Mutating a minibinder against a GAF domain protein

Our target was a GAF domain-containing protein from Bacilli, possibly a single domain of it, with this sequence: MERLSEWLMGYQAKWGCDFLGIAMDVAAEDAPKEIRWLHVAGNRSEAYKNIRLQVGRGIAGMVWKTARTQLDEHIYQQPDKLVEYPIARTEKLQTALAAPVMEDKEVQAVLMSGYREDHSFSALERQQLEAAAAELSQLLRK

The site combined a helical patch, where hydrophobic side chains lay among charged ones, with a mostly polar stretch running from a helix into a loop. The starting binder had 78 residues: SEEIEEQIRIILRAMEKTLKVVRAYLNGDSEAANFIWYEPPDDSAAREAGFSAFIEDMAEIFAEQFERLREKIEEEQQ

Here is the predicted structure of the unmutated complex.
Amino acid sequence: MERLSEWLMGYQAKWGCDFLGIAMDVAAEDAPKEIRWLHVAGNRSEAYKNIRLQVGRGIAGMVWKTARTQLDEHIYQQPDKLVEYPIARTEKLQTALAAPVMEDKEVQAVLMSGYREDHSFSALERQQLEAAAAELSQLLRK
Amino acid sequence: SEEIEEQIRIILRAMEKTLKVVRAYLNGDSEAANFIWYEPPDDSAAREAGFSAFIEDMAEIFAEQFERLREKIEEEQQ
């Protein structure tokens, strides 16, 4: 766990994003999934610890459901998204890019980069996030 | 104008979602936890704090949306 926090802080510093977080399932093996933000960097409060998501809810829950990278832009201009995105409310995120952390065809976690201002994620930035998500998958096996 | 009408639709949709979350919270529906944060559901103080935080967040968000709407209306009136 300390290794993941150091890993996360390293990437947050390298990319310069305002927020970087790892969401993971904490439910018992035969219980419905409960997705929580277990490791974060750049957070301005501890409120992320209280966020609990089902699959298909919030940014992390939707990425978990679709197994596809999701971009959300201009979040504070879209109050209907703000109702559904507690992490964006608590961390004041305007733009977020979230990628699934995959093992085979299963989602193991969600890695999300966020900015508190309008930010245009380039194709290179998306590739970098997805590559980091693949690296994280290897770290989680160990 | 179409821009003002679109903003109205967005605000209405957000208000409807917000009130559905409030109703879920009042009914003890676990669905509410997806939108409002609180520690274990059997801790009434934490549950109330999470709901209050959600309401405060949405009140601020709607206030900003109404201000944006007012500004757009004034712009059209020149």

All the structures and binding outcomes here came from computation, and none was measured. The binder's first and third helices covered target Pro79, Leu82 and Val83, its second helix set Phe35 against target Arg57, Val83 and Glu84, and the following loop ran past target Asn50 and Arg52. Each round mutated the current lead, meaning the best design so far.

Round 1, Ile10→Ser + Phe35→Tyr, ranked lower than the start. In the first helix, serine still touched target Pro79, though it offers less hydrophobic surface. Tyrosine hydrogen-bonded to target Arg57 where phenylalanine had packed against it. Either change could have been responsible.

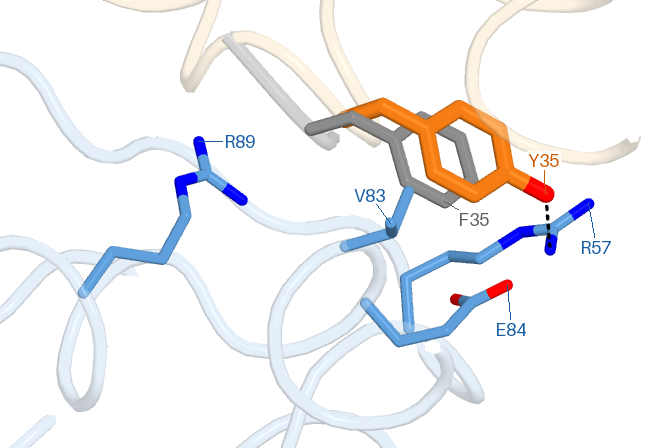
Phe35→Tyr with target Arg57, Val83, Glu84 and Arg89; the old side chain is gray, the new one orange and the target's residues blue. These views use one predicted model apiece and draw its polar contacts as dashes; the text goes by what most predictions agree on, which may be fewer bonds.

In round 2, Glu39→Pro + Pro40→Glu was predicted to be tolerated, leaving the current lead in place. Loop position 39 exchanged a salt bridge to target Arg36 for packing on target Asn50, while Glu40 found no lasting partner. Binder Trp37 gained contact with target Ala47 and Thr90, so gains and losses may have balanced.

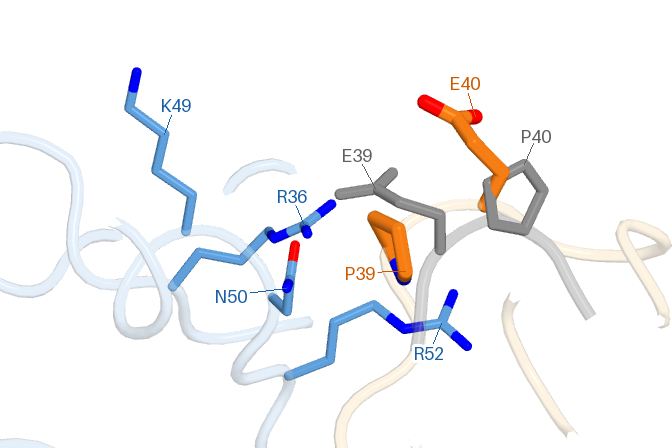
Glu39→Pro + Pro40→Glu near target Arg36, Asn50 and Arg52.

Round 3 tried Gln65→Glu, and the predicted effect was negative. This third-helix residue stayed against target Pro79 but lost its hydrogen bond to the backbone of target Tyr76, probably because glutamate lacks glutamine's donor group.

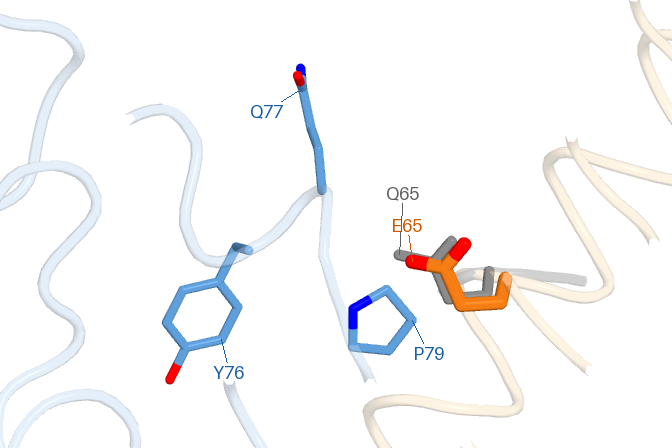
Gln65→Glu beside target Tyr76, Gln77 and Pro79.

Arg13→Glu + Phe35→His, in round 4, was predicted to be severely damaging. The binder could not be placed reliably, so only the old contacts offered clues. Arg13, in the first helix, had formed a salt bridge with target Asp80, which glutamate might repel, and histidine might pack poorly on target Val83.

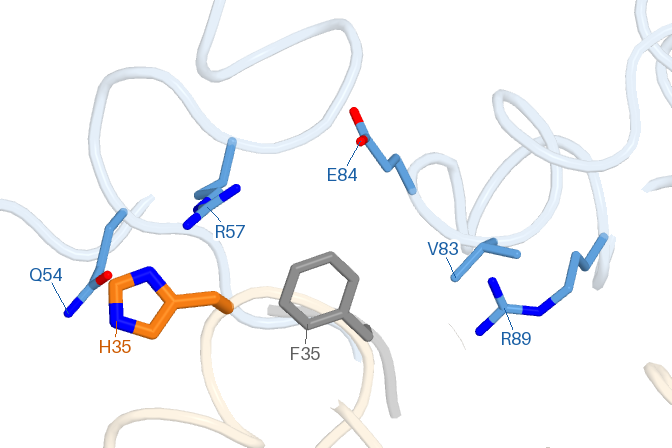
Phe35→His laid onto the earlier pose, with target Arg57, Val83 and Glu84.

Round 5, Phe35→Tyr + Phe62→Leu, ranked far lower. Position 35 lost target Arg57 and its backbone hydrogen bond to target Arg89, and binder Asn34 let go of target Gln54. Position 62, in the third helix, had no stable target contact before or after, so any effect there was presumably indirect.

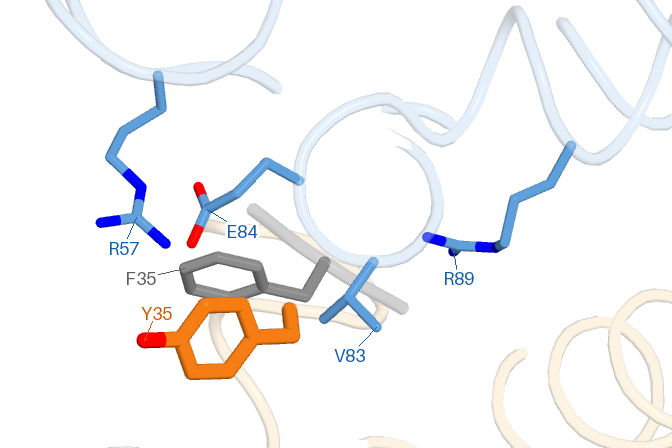
Phe35→Tyr among target Arg57, Val83, Glu84 and Arg89.

With Val21→Ile + Gln65→His in round 6, the design was much less likely to bind, by the model. First-helix position 21 only grazed target Val83 either way. Histidine, like glutamate earlier, lost the bond to target Tyr76's backbone, suggesting that glutamine's geometry mattered. Binder Trp37 also left target Asn50.

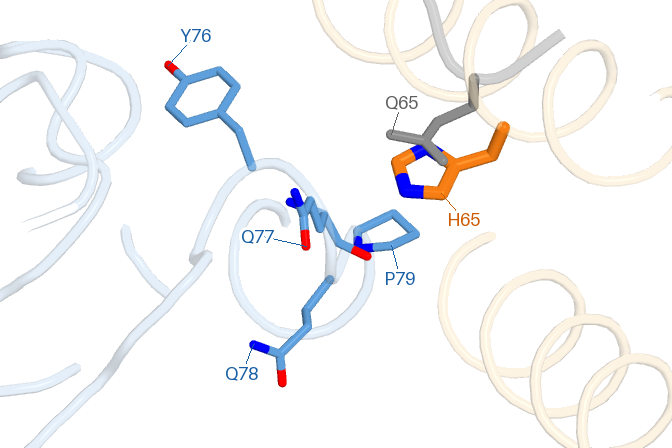
Gln65→His beside target Tyr76, Gln77, Gln78 and Pro79.

Round 7 took Pro40→Glu alone, and the predicted effect was strongly negative. Proline had only brushed target Arg52, and the variant had no dependable placement, so contacts did not explain this. Since the same mutation was tolerated alongside Glu39→Pro, the loop may have needed a proline at one of these positions to hold its shape.

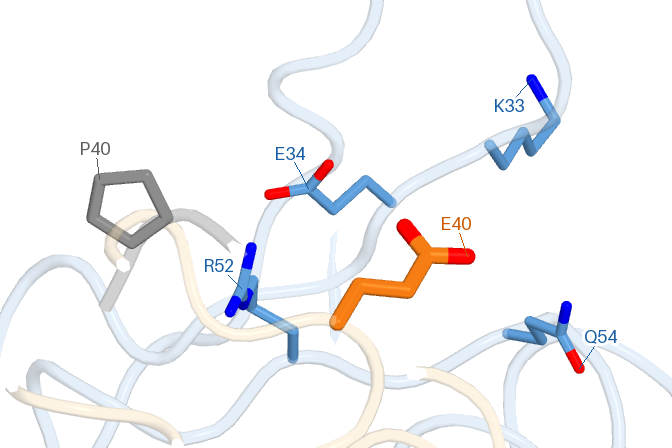
Pro40→Glu laid onto the earlier pose, near target Lys33, Glu34, Arg52 and Gln54.

In round 8, Phe35→Trp + Glu64→Gln ranked much lower. Tryptophan kept only target Arg57, while binder Glu31 lost its salt bridge to that arginine and binder Asn34 its hydrogen bonds to target Gln54. Perhaps the larger ring displaced the second helix. Third-helix position 64 gave up just a faint contact with target Tyr76.

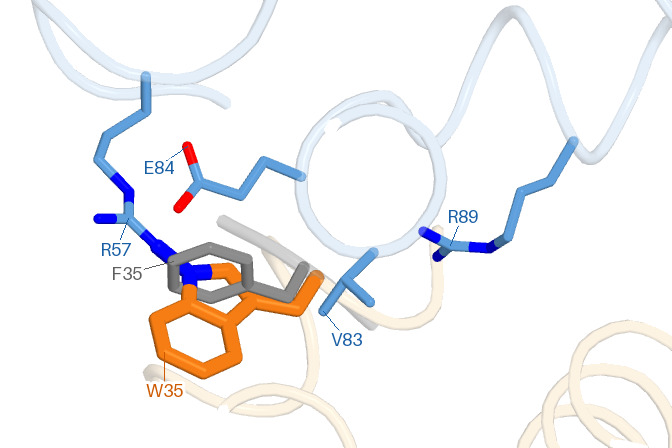
Phe35→Trp with target Arg57, Val83, Glu84 and Arg89.

Round 9, Phe35→His + Tyr38→Phe, was predicted to be very damaging. Histidine hydrogen-bonded to target Arg57 but no longer packed on target Val83 and Glu84. Loop position 38 lost its backbone hydrogen bond to target Arg52 and merely skimmed target Asn50. Both losses may have contributed.

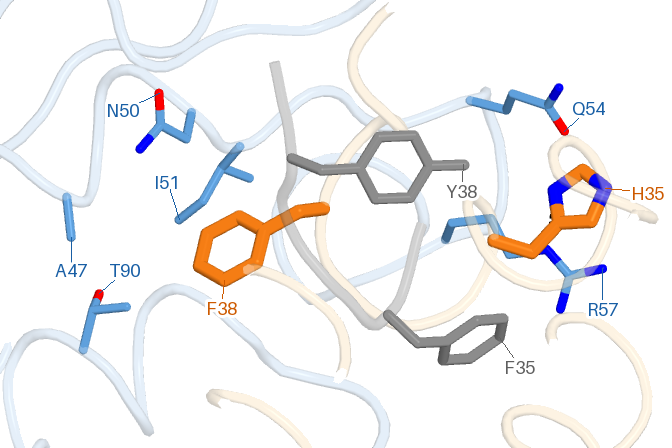
Phe35→His + Tyr38→Phe near target Asn50, Gln54 and Arg57, with the old binder laid onto the new pose.

Round 10, Ser30→Pro + Glu39→Met, ranked higher and became the current lead. Methionine traded the salt bridge with target Arg36 for packing on target Asn50. Binder Tyr38 gained a backbone-to-backbone hydrogen bond with that asparagine, and binder Trp37 reached target Ala47. Position 30 still had no regular partner, but proline may have stiffened the second helix, so the credit could not be assigned.

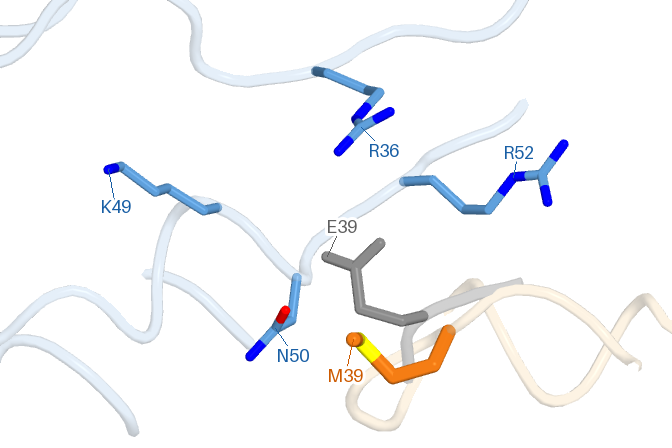
Glu39→Met near target Arg36, Lys49, Asn50 and Arg52.

Ala14→Phe + Glu31→His, in round 11, made the design less likely to bind, by the model. In the first helix, alanine had fitted against target Pro79 and Asp80; phenylalanine met Pro79 and Leu82, and the binder shifted, possibly to make room. In the second helix, position 31 lost its salt bridge to target Arg57, and Asn34 its hydrogen bonds to target Gln54.

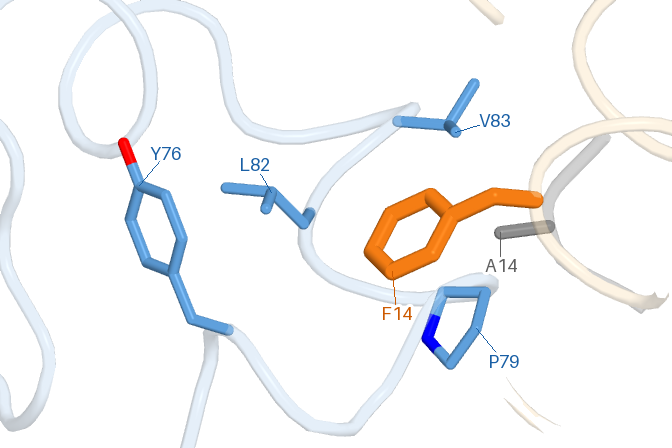
Ala14→Phe near target Pro79, Leu82 and Val83, with the old binder laid onto the new pose.

Round 12 tested Glu31→Val, whose predicted effect was neutral, and it was not kept. Valine only lightly touched target Gln54 and Arg57, so the salt bridge to Arg57 seemed dispensable. That cast suspicion on Phe14 in the previous round, without clearing His31.

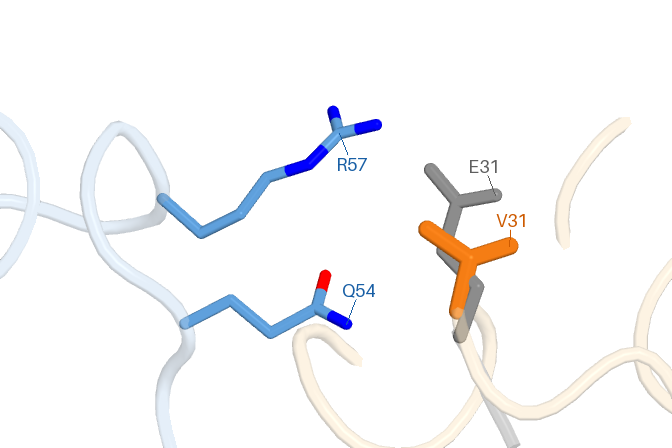
Glu31→Val beside target Gln54 and Arg57.

Trp37→Pro, in round 13, was predicted to be advantageous and was carried forward. Tryptophan had rested on target Ala47 and Asn50, whereas proline tucked against target Asn50, Ile51 and Pro86. Neighboring contacts rearranged, with binder Met39 leaving target Asn50 and bonding through its backbone to target Arg52. A compact, rigid ring probably suited this small hydrophobic patch.

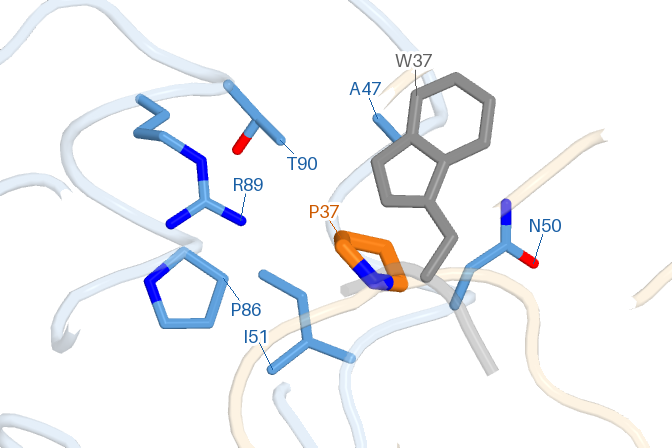
Trp37→Pro among target Ala47, Asn50, Ile51 and Pro86.

After Tyr38→Ile + Arg68→Leu in round 14, the design was more likely to bind, by the model, and became the current lead. Ile38 kept the backbone pairing with target Asn50 and took over from Met39 in bonding to target Arg52, against which binder Met39 and Pro41 now packed. In the third helix, Leu68 gave up arginine's hydrogen bond to target Tyr76's backbone. A better-seated loop was a plausible reason, though neither mutation was tested alone.

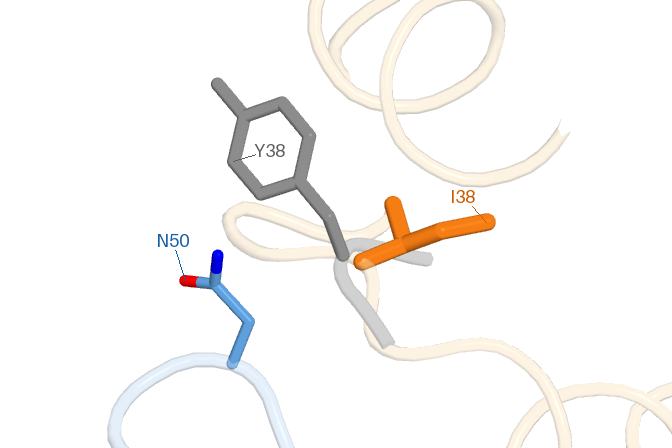
Tyr38→Ile beside target Asn50.

Round 15, Glu31→Val + Ile38→Ala, ranked about level, and the current lead stayed. The salt bridge to target Arg57 went again. Alanine lost the bond to target Arg52 but preserved the backbone pairing with target Asn50, suggesting that position 38 worked largely through its main chain.

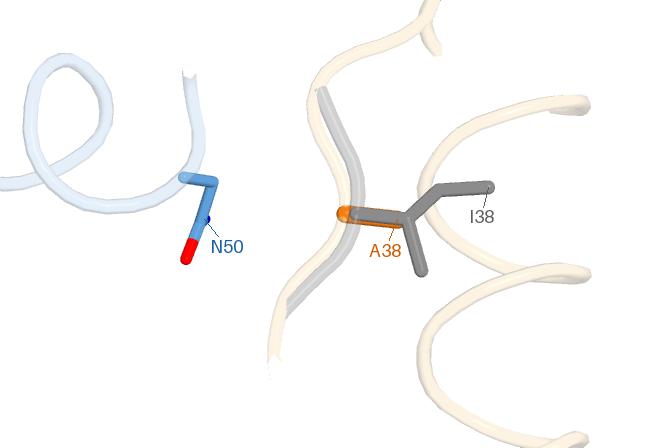
Ile38→Ala beside target Asn50.

For Ala33→Tyr + Met58→Asp, in round 16, the predicted effect was sharply negative. Tyr33, in the second helix, made fuller contact with target Arg52. Position 58, in the third, swapped packing on target Val83 for a salt bridge to target Arg89, which lost its contacts with binder Phe35 and Ile61. The new charge may have disrupted that cluster.

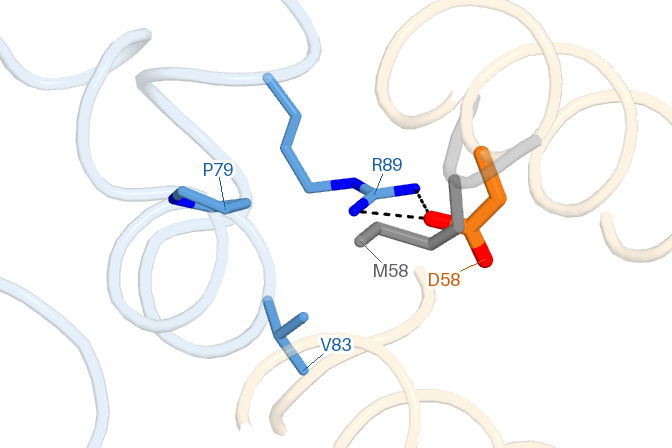
Met58→Asp with target Pro79, Val83 and Arg89.

Round 17, Met58→Gly + Ile61→Thr, was predicted to be damaging. Glycine had no side chain to reach target Val83, and threonine kept target Pro79 but lost Leu82 and Arg89. The likely cost was thinner hydrophobic packing, perhaps with a less stable third helix.

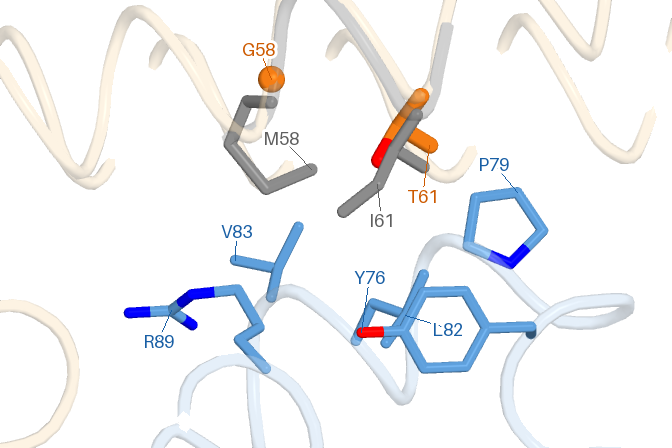
Met58→Gly + Ile61→Thr facing target Pro79, Leu82, Val83 and Arg89.

In round 18, Phe35→Leu + Met58→Leu ranked far lower. Leu35 held target Val83 and Glu84 but missed Arg57, Leu58 scarcely reached target Val83, and binder Ile61 came off target Arg89. Both replacements were hydrophobic, so shape and reach apparently mattered too.

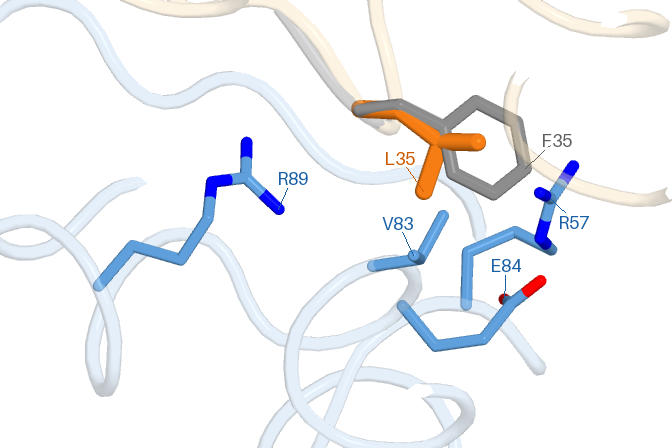
Phe35→Leu with target Arg57, Val83, Glu84 and Arg89.

The best design overall came from round 14 and carried Ser30→Pro + Trp37→Pro + Tyr38→Ile + Glu39→Met + Arg68→Leu. It ranked far higher than the start, with a confidently predicted interface, and had this sequence: SEEIEEQIRIILRAMEKTLKVVRAYLNGDPEAANFIPIMPPDDSAAREAGFSAFIEDMAEIFAEQFELLREKIEEEQQ

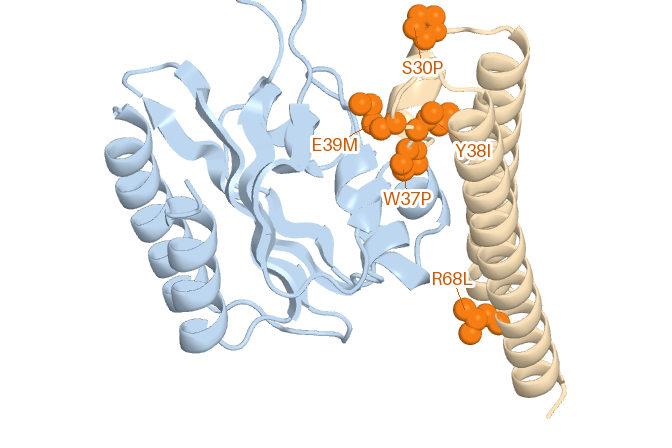
The final complex, with the target pale blue, the binder pale orange and side chains that differ from the start as orange spheres.

So what did this target want from a binder? At the helical patch, the predictions favored closely fitted packing: phenylalanine at binder position 35 against target Arg57, Val83 and Glu84, methionine at 58 on target Val83, and isoleucine at 61 across target Pro79, Leu82 and Arg89. They also favored glutamine at 65, bonded to target Tyr76's backbone. The best design retained Ile10 and a small Ala14 on target Pro79, Arg13 and Lys17 paired with target Asp80 and Glu84, and Asn34 bonded to target Gln54.

In the binder's loop, the predictions favored proline at 37, a backbone at 38 that paired with target Asn50, and methionine packing at 39. They argued against removing Pro40 on its own or replacing Gln65 and, on the weaker evidence of paired mutations, against replacing Phe35, enlarging Ala14, reversing the charge at 13, or putting short or charged side chains at 58 and 61.